Design review of a nanobody against a HigA family antidote protein

The target was a HigA family addiction module antidote protein from Pseudomonadota, the antitoxin of a bacterial toxin–antitoxin pair. The site was a largely helical surface with adjoining loops.

Target sequence: MSKSQTTTKGHLTTRTVRRIRPHPGEVLREECLLPLGMSARQLAQILGVPHNRISDLAREKRAMTADTALRLAQHLGTTAQFWLNLQTSHDLSKAEAATDYSRIPRRAA

Starting nanobody (VHH): DVQLVESGGGLVQPGGSLRLSCAASGFTFSTYTMGWFRQAPGKEREFIGAISKSGSDTYYEVSEKGRFTISRDNSKNTLYLQMNSLRPEDTAVYYCAAAKFVSQLFRAKYWGQGTLVTVSS

This is the structural model for those sequences.
């Protein structure tokens, strides 16, 4: 069974895969740990958290949480919201790449 | 000398739009992460957002996402902030800042002198 697709000249009619926004762990590794010459283990010690919390975050195997964001903000001088916004942007971009939500009808205004 | 000069501020009615510019000199602009901050009278300086060296990644604080857009033109050494749907609470002095790294913007050494945006009816 085949599906028909319509293509207009000069435009793509298929959904373009959007770039997945960076995980907060990438930002932590590349923009904090590396420039400061600091390991995830050293940072965890400074923040007073188990070592694997920071190492798993830096490896992008763990989500940014409010507690970690607040501790990072205190130490690094950022806001906690900066870190949580990274997580939200990552999660939304990942979900949108996996699923077409445009099939859900808009509620009539 | 490193110099950041904001421009484009002014008086605008609620619901209006304004585009701010930040002209940079004295350093290799394309090797710096850039950010926008604002400070309303009597309040602490607030992070608005940042843009990576190449312009390929943007980072926005808070619920202002969707109303504000950060961009840069490395050929003109200029950073931009497009502000739409402006509200009286957006009234502030707007500053640009430069750092090698996004997290360093919160403690940046290089700041502009600011441009005033006033939103009132």
């Amino acid at each position: 069974m085949s599906k028909s697709q319509t293509t207009t000249k000069g435009h793509l009619t298929t959904r373009t895969v959007r770039r997945i926004r960076p995980h907060p762990g990438e930002v932590l590794r590349e923009e904090c740990l590396l420039p400061l010459g600091m390991s995830a283990r050293q940072l965890a010690q400074i923040l007073g958290v188990p070592h694997n919390r920071i190492s798993d975050l830096a490896r992008e195997k763990r989500a940014m949480t409010a507690d970690t964001a607040l501790r990072l903000a205190q130490h690094l001088g950022t806001t906690a919201q900066f870190w949580l916004n990274l997580q939200t942007s990552h999660d939304l971009s990942k979900a949108e790449a996996a699923t077409d939500y445009s099939r859900i009808p808009r509620r009539a205004a | 000398d490193v110099q950041l000069v904001e421009s484009g501020g002014g008086l605008v009615q609620p619901g209006g739009s304004l585009r701010l510019s930040c002209a940079a000199s004295g350093f290799t602009f394309s090797t710096y992460t850039m950010g926008w901050f604002r400070q309303a009278p009597g309040k602490e300086r607030e992070f608005i957002g940042a843009i990576s060296k190449s312009g390929s990644d943007t980072y926005y604080e808070v619920s202002e996402k969707g109303r504000f857009t950060i961009s840069r033109d490395n050929s003109k050494n200029t950073l931009y902030l497009q502000m739409n749907s402006l509200r009286p609470e957006d009234t502030a002095v707007y500053y640009c800042a430069a750092a090698k790294f996004v997290s360093q913007l919160f403690r940046a050494k290089y700041w502009g002198q600011g441009t005033l945006v006033t939103v009132s009816s």

Numbering runs sequentially along each chain rather than by an antibody scheme. All structures and binding outcomes described here were predicted by computation, and none came from an assay.

In the starting model, the binder's CDR3 loop laid Phe101 against target Glu31 and Pro35, Val102 against Glu31 and Phe82, and Phe106 against Gly77, Thr78 and Phe82. Binder Ser103 and the backbone of Val102 hydrogen-bonded to target Glu31. In CDR2, Asp57 formed a salt bridge with target Arg19, and Tyr59 touched target Leu86. Framework residues Phe47, Tyr60 and Glu61 met the target between Thr79 and Asn85. Each mutant was made from the best design so far, called the incumbent, and compared with it.

1. The CDR3 replacements Phe101Ile and Ser103Val were predicted to strengthen binding. Ile101 kept the contacts with target Glu31 and Pro35. Position 103 traded a hydrogen bond to the Glu31 backbone for packing against target Cys32, Thr78, Phe82 and Trp83. Covering this mostly nonpolar patch plausibly helped, although neither replacement was tested alone. Both were carried forward.

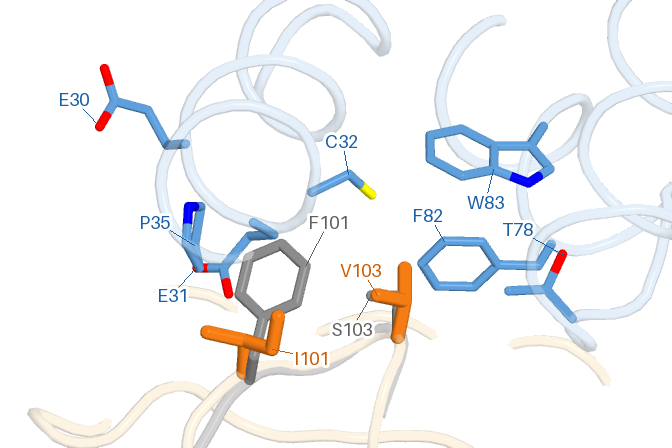
Phe101Ile and Ser103Val, with old side chains in gray and new ones in orange, beside target Glu31, Cys32, Pro35, Phe82 and Trp83 in blue. Only one of the repeated predictions is pictured each time, with dashes for its possible hydrogen bonds; the description keeps to bonds found in a majority of the models.

2. In predicted binding, Thr58Gln in CDR2 with Val103Met in CDR3 was a step backward from the incumbent. Gln58 still hydrogen-bonded to target Arg21 but lost the backbone bond to it. In a shifted pose, Met103 touched target Cys32 and Leu36 and left Thr78, Phe82 and Trp83. The longer chain may have fitted less well than compact valine.

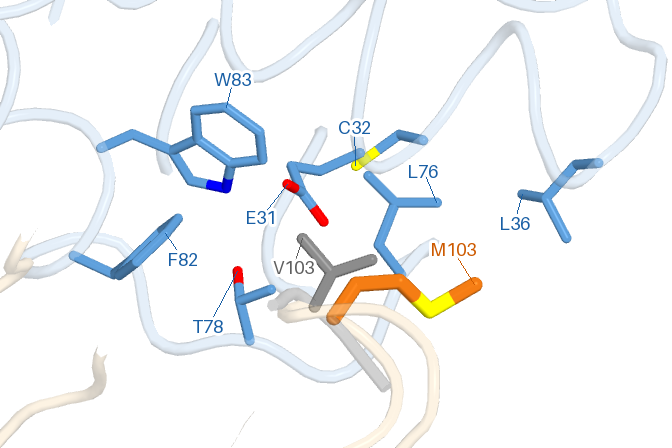
Val103Met among target Cys32, Leu36, Thr78, Phe82 and Trp83.

3. When Thr31Ser in CDR1 and Asp57Asn in CDR2 were applied, binding was expected to persist about unchanged. Binder position 31 had no stable contact before or after. Neutral Asn57 lost the salt bridge to target Arg19, and binder Tyr60 lost its backbone bond to Asn85. New contacts from binder Tyr59, Ile101 and Arg107 to target Val27, Leu36 and Gly77, respectively, may have compensated. The incumbent stayed.

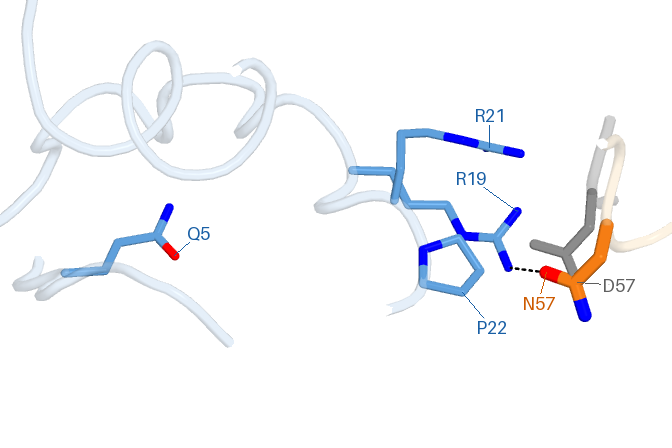
Asp57Asn near target Gln5, Arg19, Arg21 and Pro22.

4. With Asp57Asn alone, the modelled association seemed to hold. The salt bridge to target Arg19 and the bond to target Asn85 again disappeared, while binder Tyr59 gained target Val27. The charge pair thus appeared dispensable, as salt bridges exposed to water often are. The mutant was not adopted.

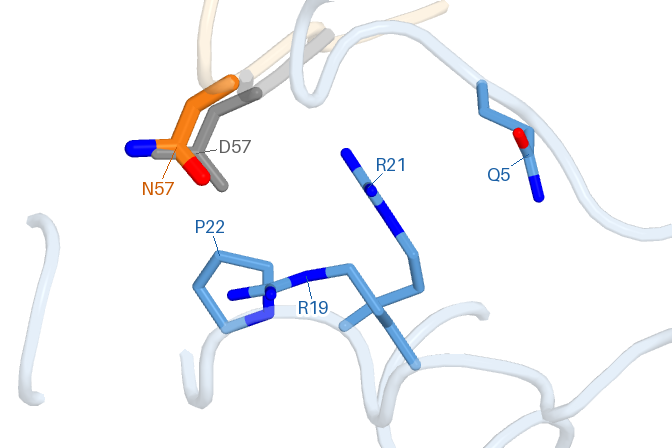
Asp57Asn with target Arg19 and nearby Arg21 and Pro22.

5. The CDR2 replacement Tyr59Leu left predicted binding about as it was. Leucine kept tyrosine's contacts with target Phe82 and Leu86 and added Leu12. The pose moved, bringing binder Glu61 to target Asn85 and binder Arg107 to Gly77, while the salt bridge to target Arg19 and backbone bonds to Arg21 and Asn85 were lost. An aliphatic side chain apparently could stand in for the ring, but the incumbent remained.

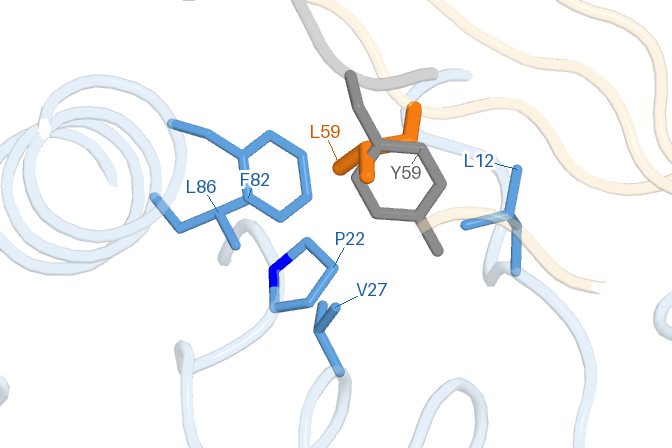
Tyr59Leu beside target Leu12, Val27, Phe82 and Leu86.

6. In computed binding, Val103Tyr with Phe106Asn in CDR3 was a large step backward. The old residues had together covered target Cys32, Gly77, Thr78, Phe82 and Trp83, and the mutant could not be placed reliably. Crowding at 103 and the loss of a nonpolar ring at 106 were both plausible causes.

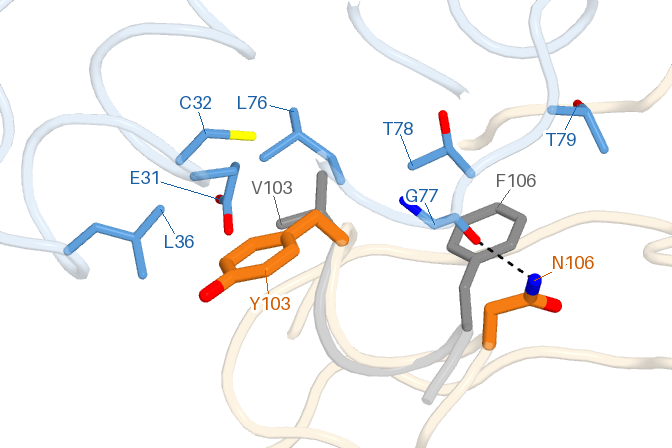
Val103Tyr and Phe106Asn near target Cys32, Leu36, Gly77 and Thr78.

7. When Asp57Trp in CDR2 and Gln104Ile in CDR3 were applied, binding was expected to weaken. Asp57 had paired with target Arg19, whereas Gln104 had no lasting contact. Losing that salt bridge had been tolerated before, so added bulk or hydrophobicity was a likelier cause, but no dependable pose emerged to explain the result.

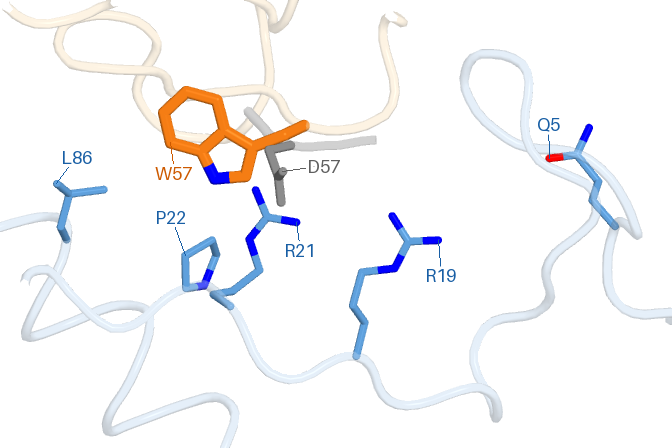
Asp57Trp beside target Arg19, Arg21, Pro22 and Leu86.

8. With Phe106Trp in CDR3, the predicted association seemed to improve. Tryptophan retained target Gly77, Thr78 and Phe82 and reached Thr79 as well. Binder Arg107 gained a hydrogen bond to the backbone of target Leu76, while binder Val103 lost touch with Cys32. The broader indole ring probably covered this target loop more fully. This mutant became the incumbent.

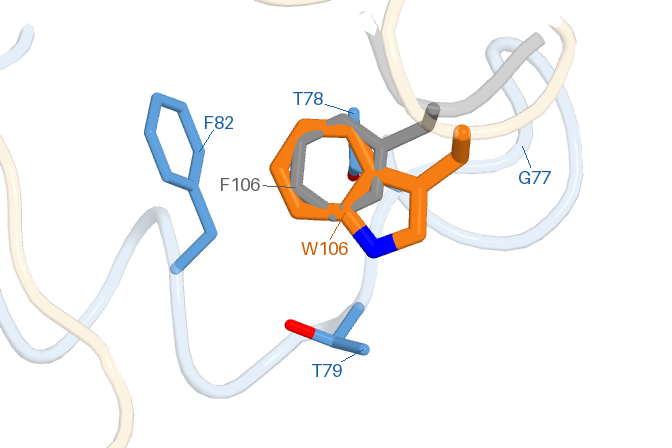
Phe106Trp against target Gly77, Thr78, Thr79 and Phe82.

9. The replacements Thr58Val in CDR2 and Arg107His in CDR3 left computed binding essentially as it was. Position 58 lost its backbone bond to target Arg21, and His107 rested against target Gly77 in place of arginine's bond to Leu76. Neither hydrogen bond looked essential. The incumbent was kept.

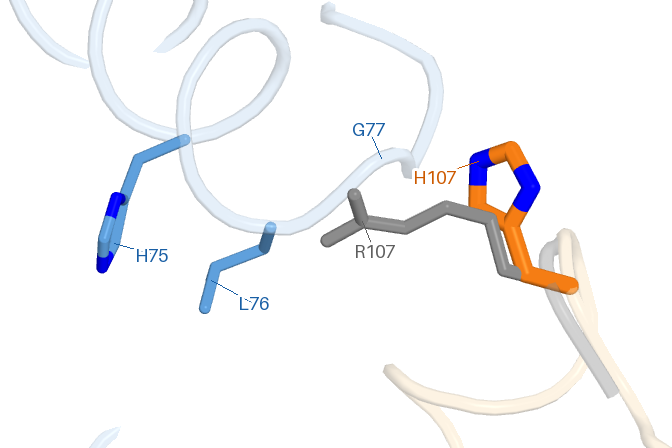
Arg107His near target His75, Leu76 and Gly77.

10. In predicted binding, the CDR3 pair Val103Asn and Trp106His fell far behind the incumbent. Valine had packed against target Thr78 and Trp83, and tryptophan against Gly77 through Thr79 and Phe82. The mutant had no trustworthy pose. Both new side chains were more polar, which probably made them costlier to bury.

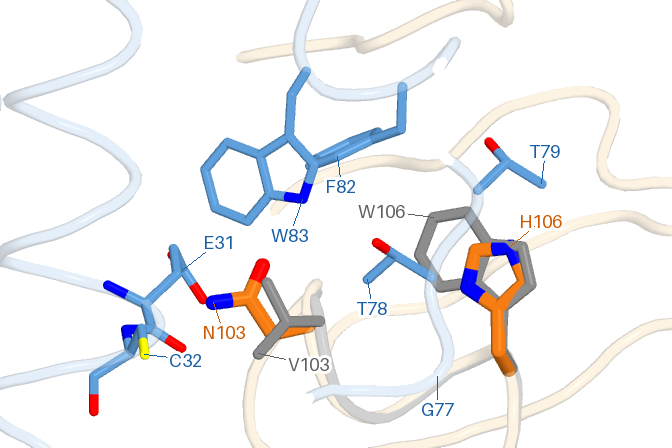
Val103Asn and Trp106His, overlaid on the incumbent's pose, with target Gly77, Thr78, Phe82 and Trp83.

11. When Val102Arg was applied in CDR3, binding was expected to weaken sharply. Valine had touched target Glu31 and Phe82 and bonded to Glu31 through its backbone. Although arginine can pair with glutamate, no convincing complex resulted. The position seemed to need nonpolar packing more than a complementary charge.

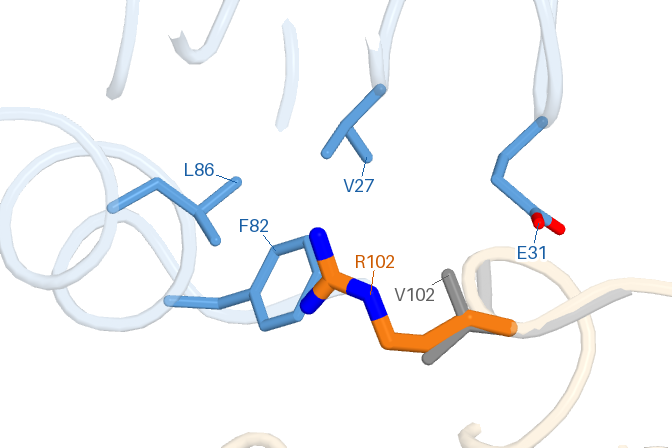
Val102Arg, overlaid on the incumbent's pose, with target Val27, Glu31, Phe82 and Leu86.

12. With Asp57Asn in CDR2 and Val102Leu in CDR3, the modelled association seemed to improve. Asp57 had by now only grazed target Pro22, and Asn57 made no stable contact. Leu102 kept target Glu31 and Phe82 but lost the backbone bond, while binder Tyr60 and Trp106 lost target Asn85 and Thr79, respectively. These contacts did not explain the gain. Since Asp57Asn alone had been neutral in an earlier design, better filling by leucine was the likelier reason. Both replacements were carried forward.

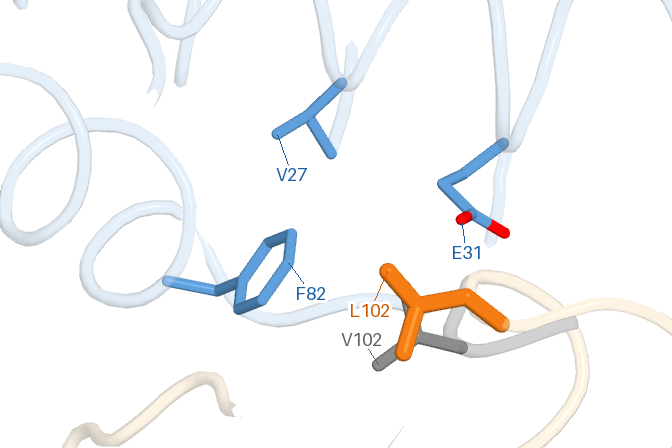
Val102Leu beside target Val27, Glu31 and Phe82.

13. The CDR3 replacements Val103Tyr and Trp106Phe were predicted to weaken binding greatly. Tyr103 kept target Cys32 and Leu76 and gained Leu36, but lost Thr78 and Trp83, much as methionine had. Phe106 touched the same residues as tryptophan, target Gly77, Thr78 and Phe82. Reversing the earlier gain at 106 probably added to a poor fit at 103.

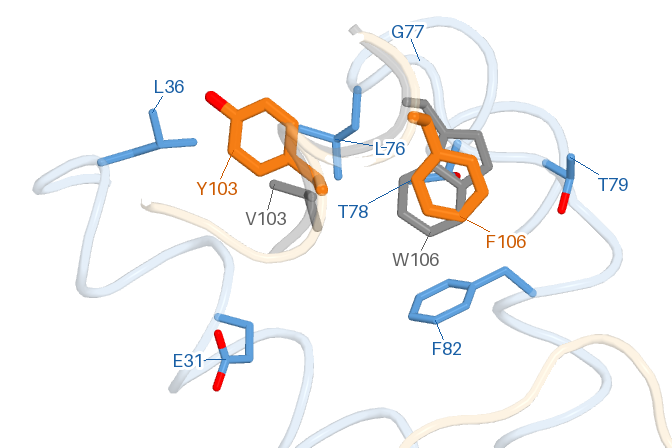
Val103Tyr and Trp106Phe among target Leu36, Leu76, Gly77, Thr78 and Phe82.

14. In computed binding, Leu102Ala with Trp106Gln in CDR3 was a major setback. Both old residues had leaned on target Phe82, with leucine also meeting Glu31 and tryptophan Gly77 and Thr78. The mutant's placement was uncertain. Shrinking one side chain and making the other polar presumably removed too much nonpolar surface.

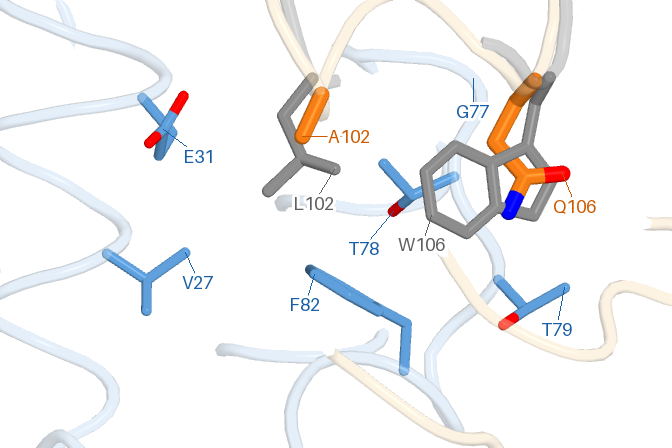
Leu102Ala and Trp106Gln, overlaid on the incumbent's pose, with target Glu31, Gly77, Thr78 and Phe82.

15. When Val103Gln and Trp106Ser were applied in CDR3, binding was expected to become far weaker. Valine had sat against target Cys32, Leu76, Thr78 and Trp83, and tryptophan against Gly77, Thr78 and Phe82. No reliable pose was found, again suggesting that polar side chains at this pair of positions could not replace the packing.

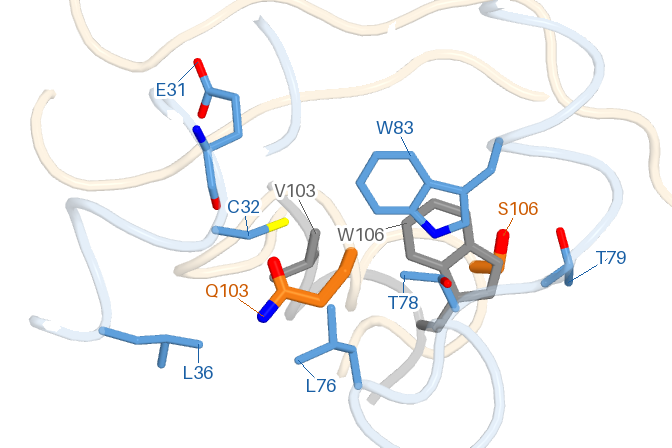
Val103Gln and Trp106Ser near target Cys32, Leu76, Thr78 and Trp83.

16. With Tyr59Trp in CDR2 and Leu102His in CDR3, the predicted association seemed to deteriorate severely. Tyrosine had contacted target Val27 and Leu86, and leucine Glu31 and Phe82. The new contacts could not be established. A polar ring at 102 may have been unsuitable, though extra bulk at 59 could also have contributed.

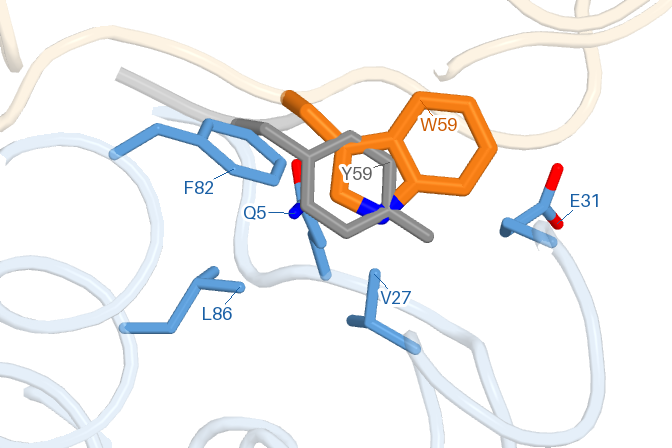
Tyr59Trp beside target Val27, Glu31, Phe82 and Leu86.

17. The replacements Tyr59Arg in CDR2 and Val103Arg in CDR3 greatly weakened predicted binding. They put long, charged side chains where tyrosine had met target Val27 and Leu86 and valine had met Cys32, Leu76, Thr78 and Trp83. No credible pose remained. Burying charge on these surfaces was probably costly, but the two effects could not be separated.

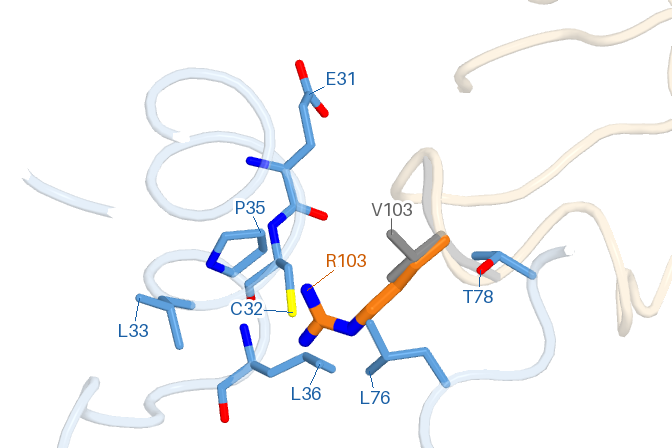
Val103Arg, overlaid on the incumbent's pose, with target Cys32, Leu36, Leu76 and Thr78.

18. In modelled binding, Leu102Arg in CDR3 was a long step back from the incumbent. Leucine's packing against target Glu31 and Phe82 gave way to a poorly defined complex. As with Val102Arg, a single replacement sufficed, which supported the inference that the nearby glutamate did not make this a place for arginine.

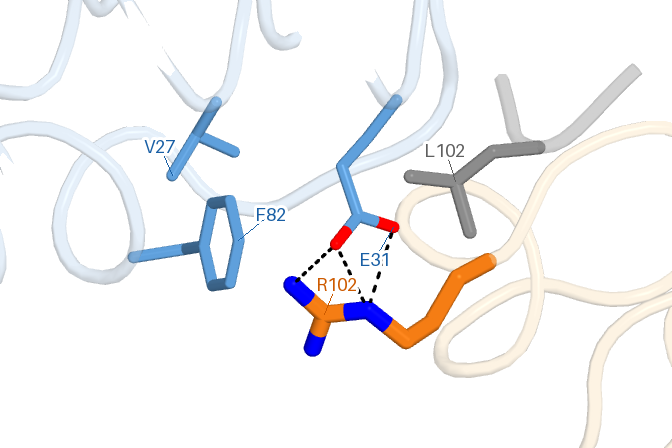
Leu102Arg near target Val27, Glu31 and Phe82.

The best design overall was mutant 12, which carried Asp57Asn, Phe101Ile, Val102Leu, Ser103Val and Phe106Trp. Its predicted binding was far better than that of the start, and its interface was modelled with moderate confidence.

Final sequence: DVQLVESGGGLVQPGGSLRLSCAASGFTFSTYTMGWFRQAPGKEREFIGAISKSGSNTYYEVSEKGRFTISRDNSKNTLYLQMNSLRPEDTAVYYCAAAKILVQLWRAKYWGQGTLVTVSS

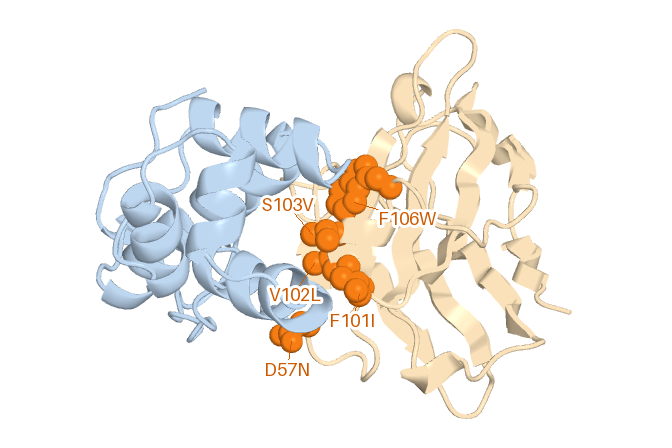
The whole final complex, with the target in pale blue, the binder in pale orange and the side chains that differ from the start as orange spheres.

For this target, the predictions favored a hydrophobic CDR3 built around binder positions 102, 103 and 106. Position 102 did best with a medium aliphatic side chain, leucine, against target Glu31 and Phe82. Position 103 did best with compact valine against target Cys32, Leu76, Thr78 and Trp83. Position 106 favored a broad aromatic ring over target Gly77, Thr78 and Phe82, and tryptophan there was the only gain shown by a single replacement.

Around this core, binder Ile101 covered target Pro35 and Leu36, binder Tyr59 covered Val27 and Leu86, and framework Phe47 and Glu61 met Phe82 and Gln81, respectively. Leucine was tolerated at binder position 59, and the polar bonds from 57, 58 and 107 could be given up with little predicted change. The predictions argued most directly against arginine at 102. On the less direct evidence of paired replacements, they also disfavored alanine or histidine at 102, long, bulky or polar side chains at 103, and smaller polar ones at 106.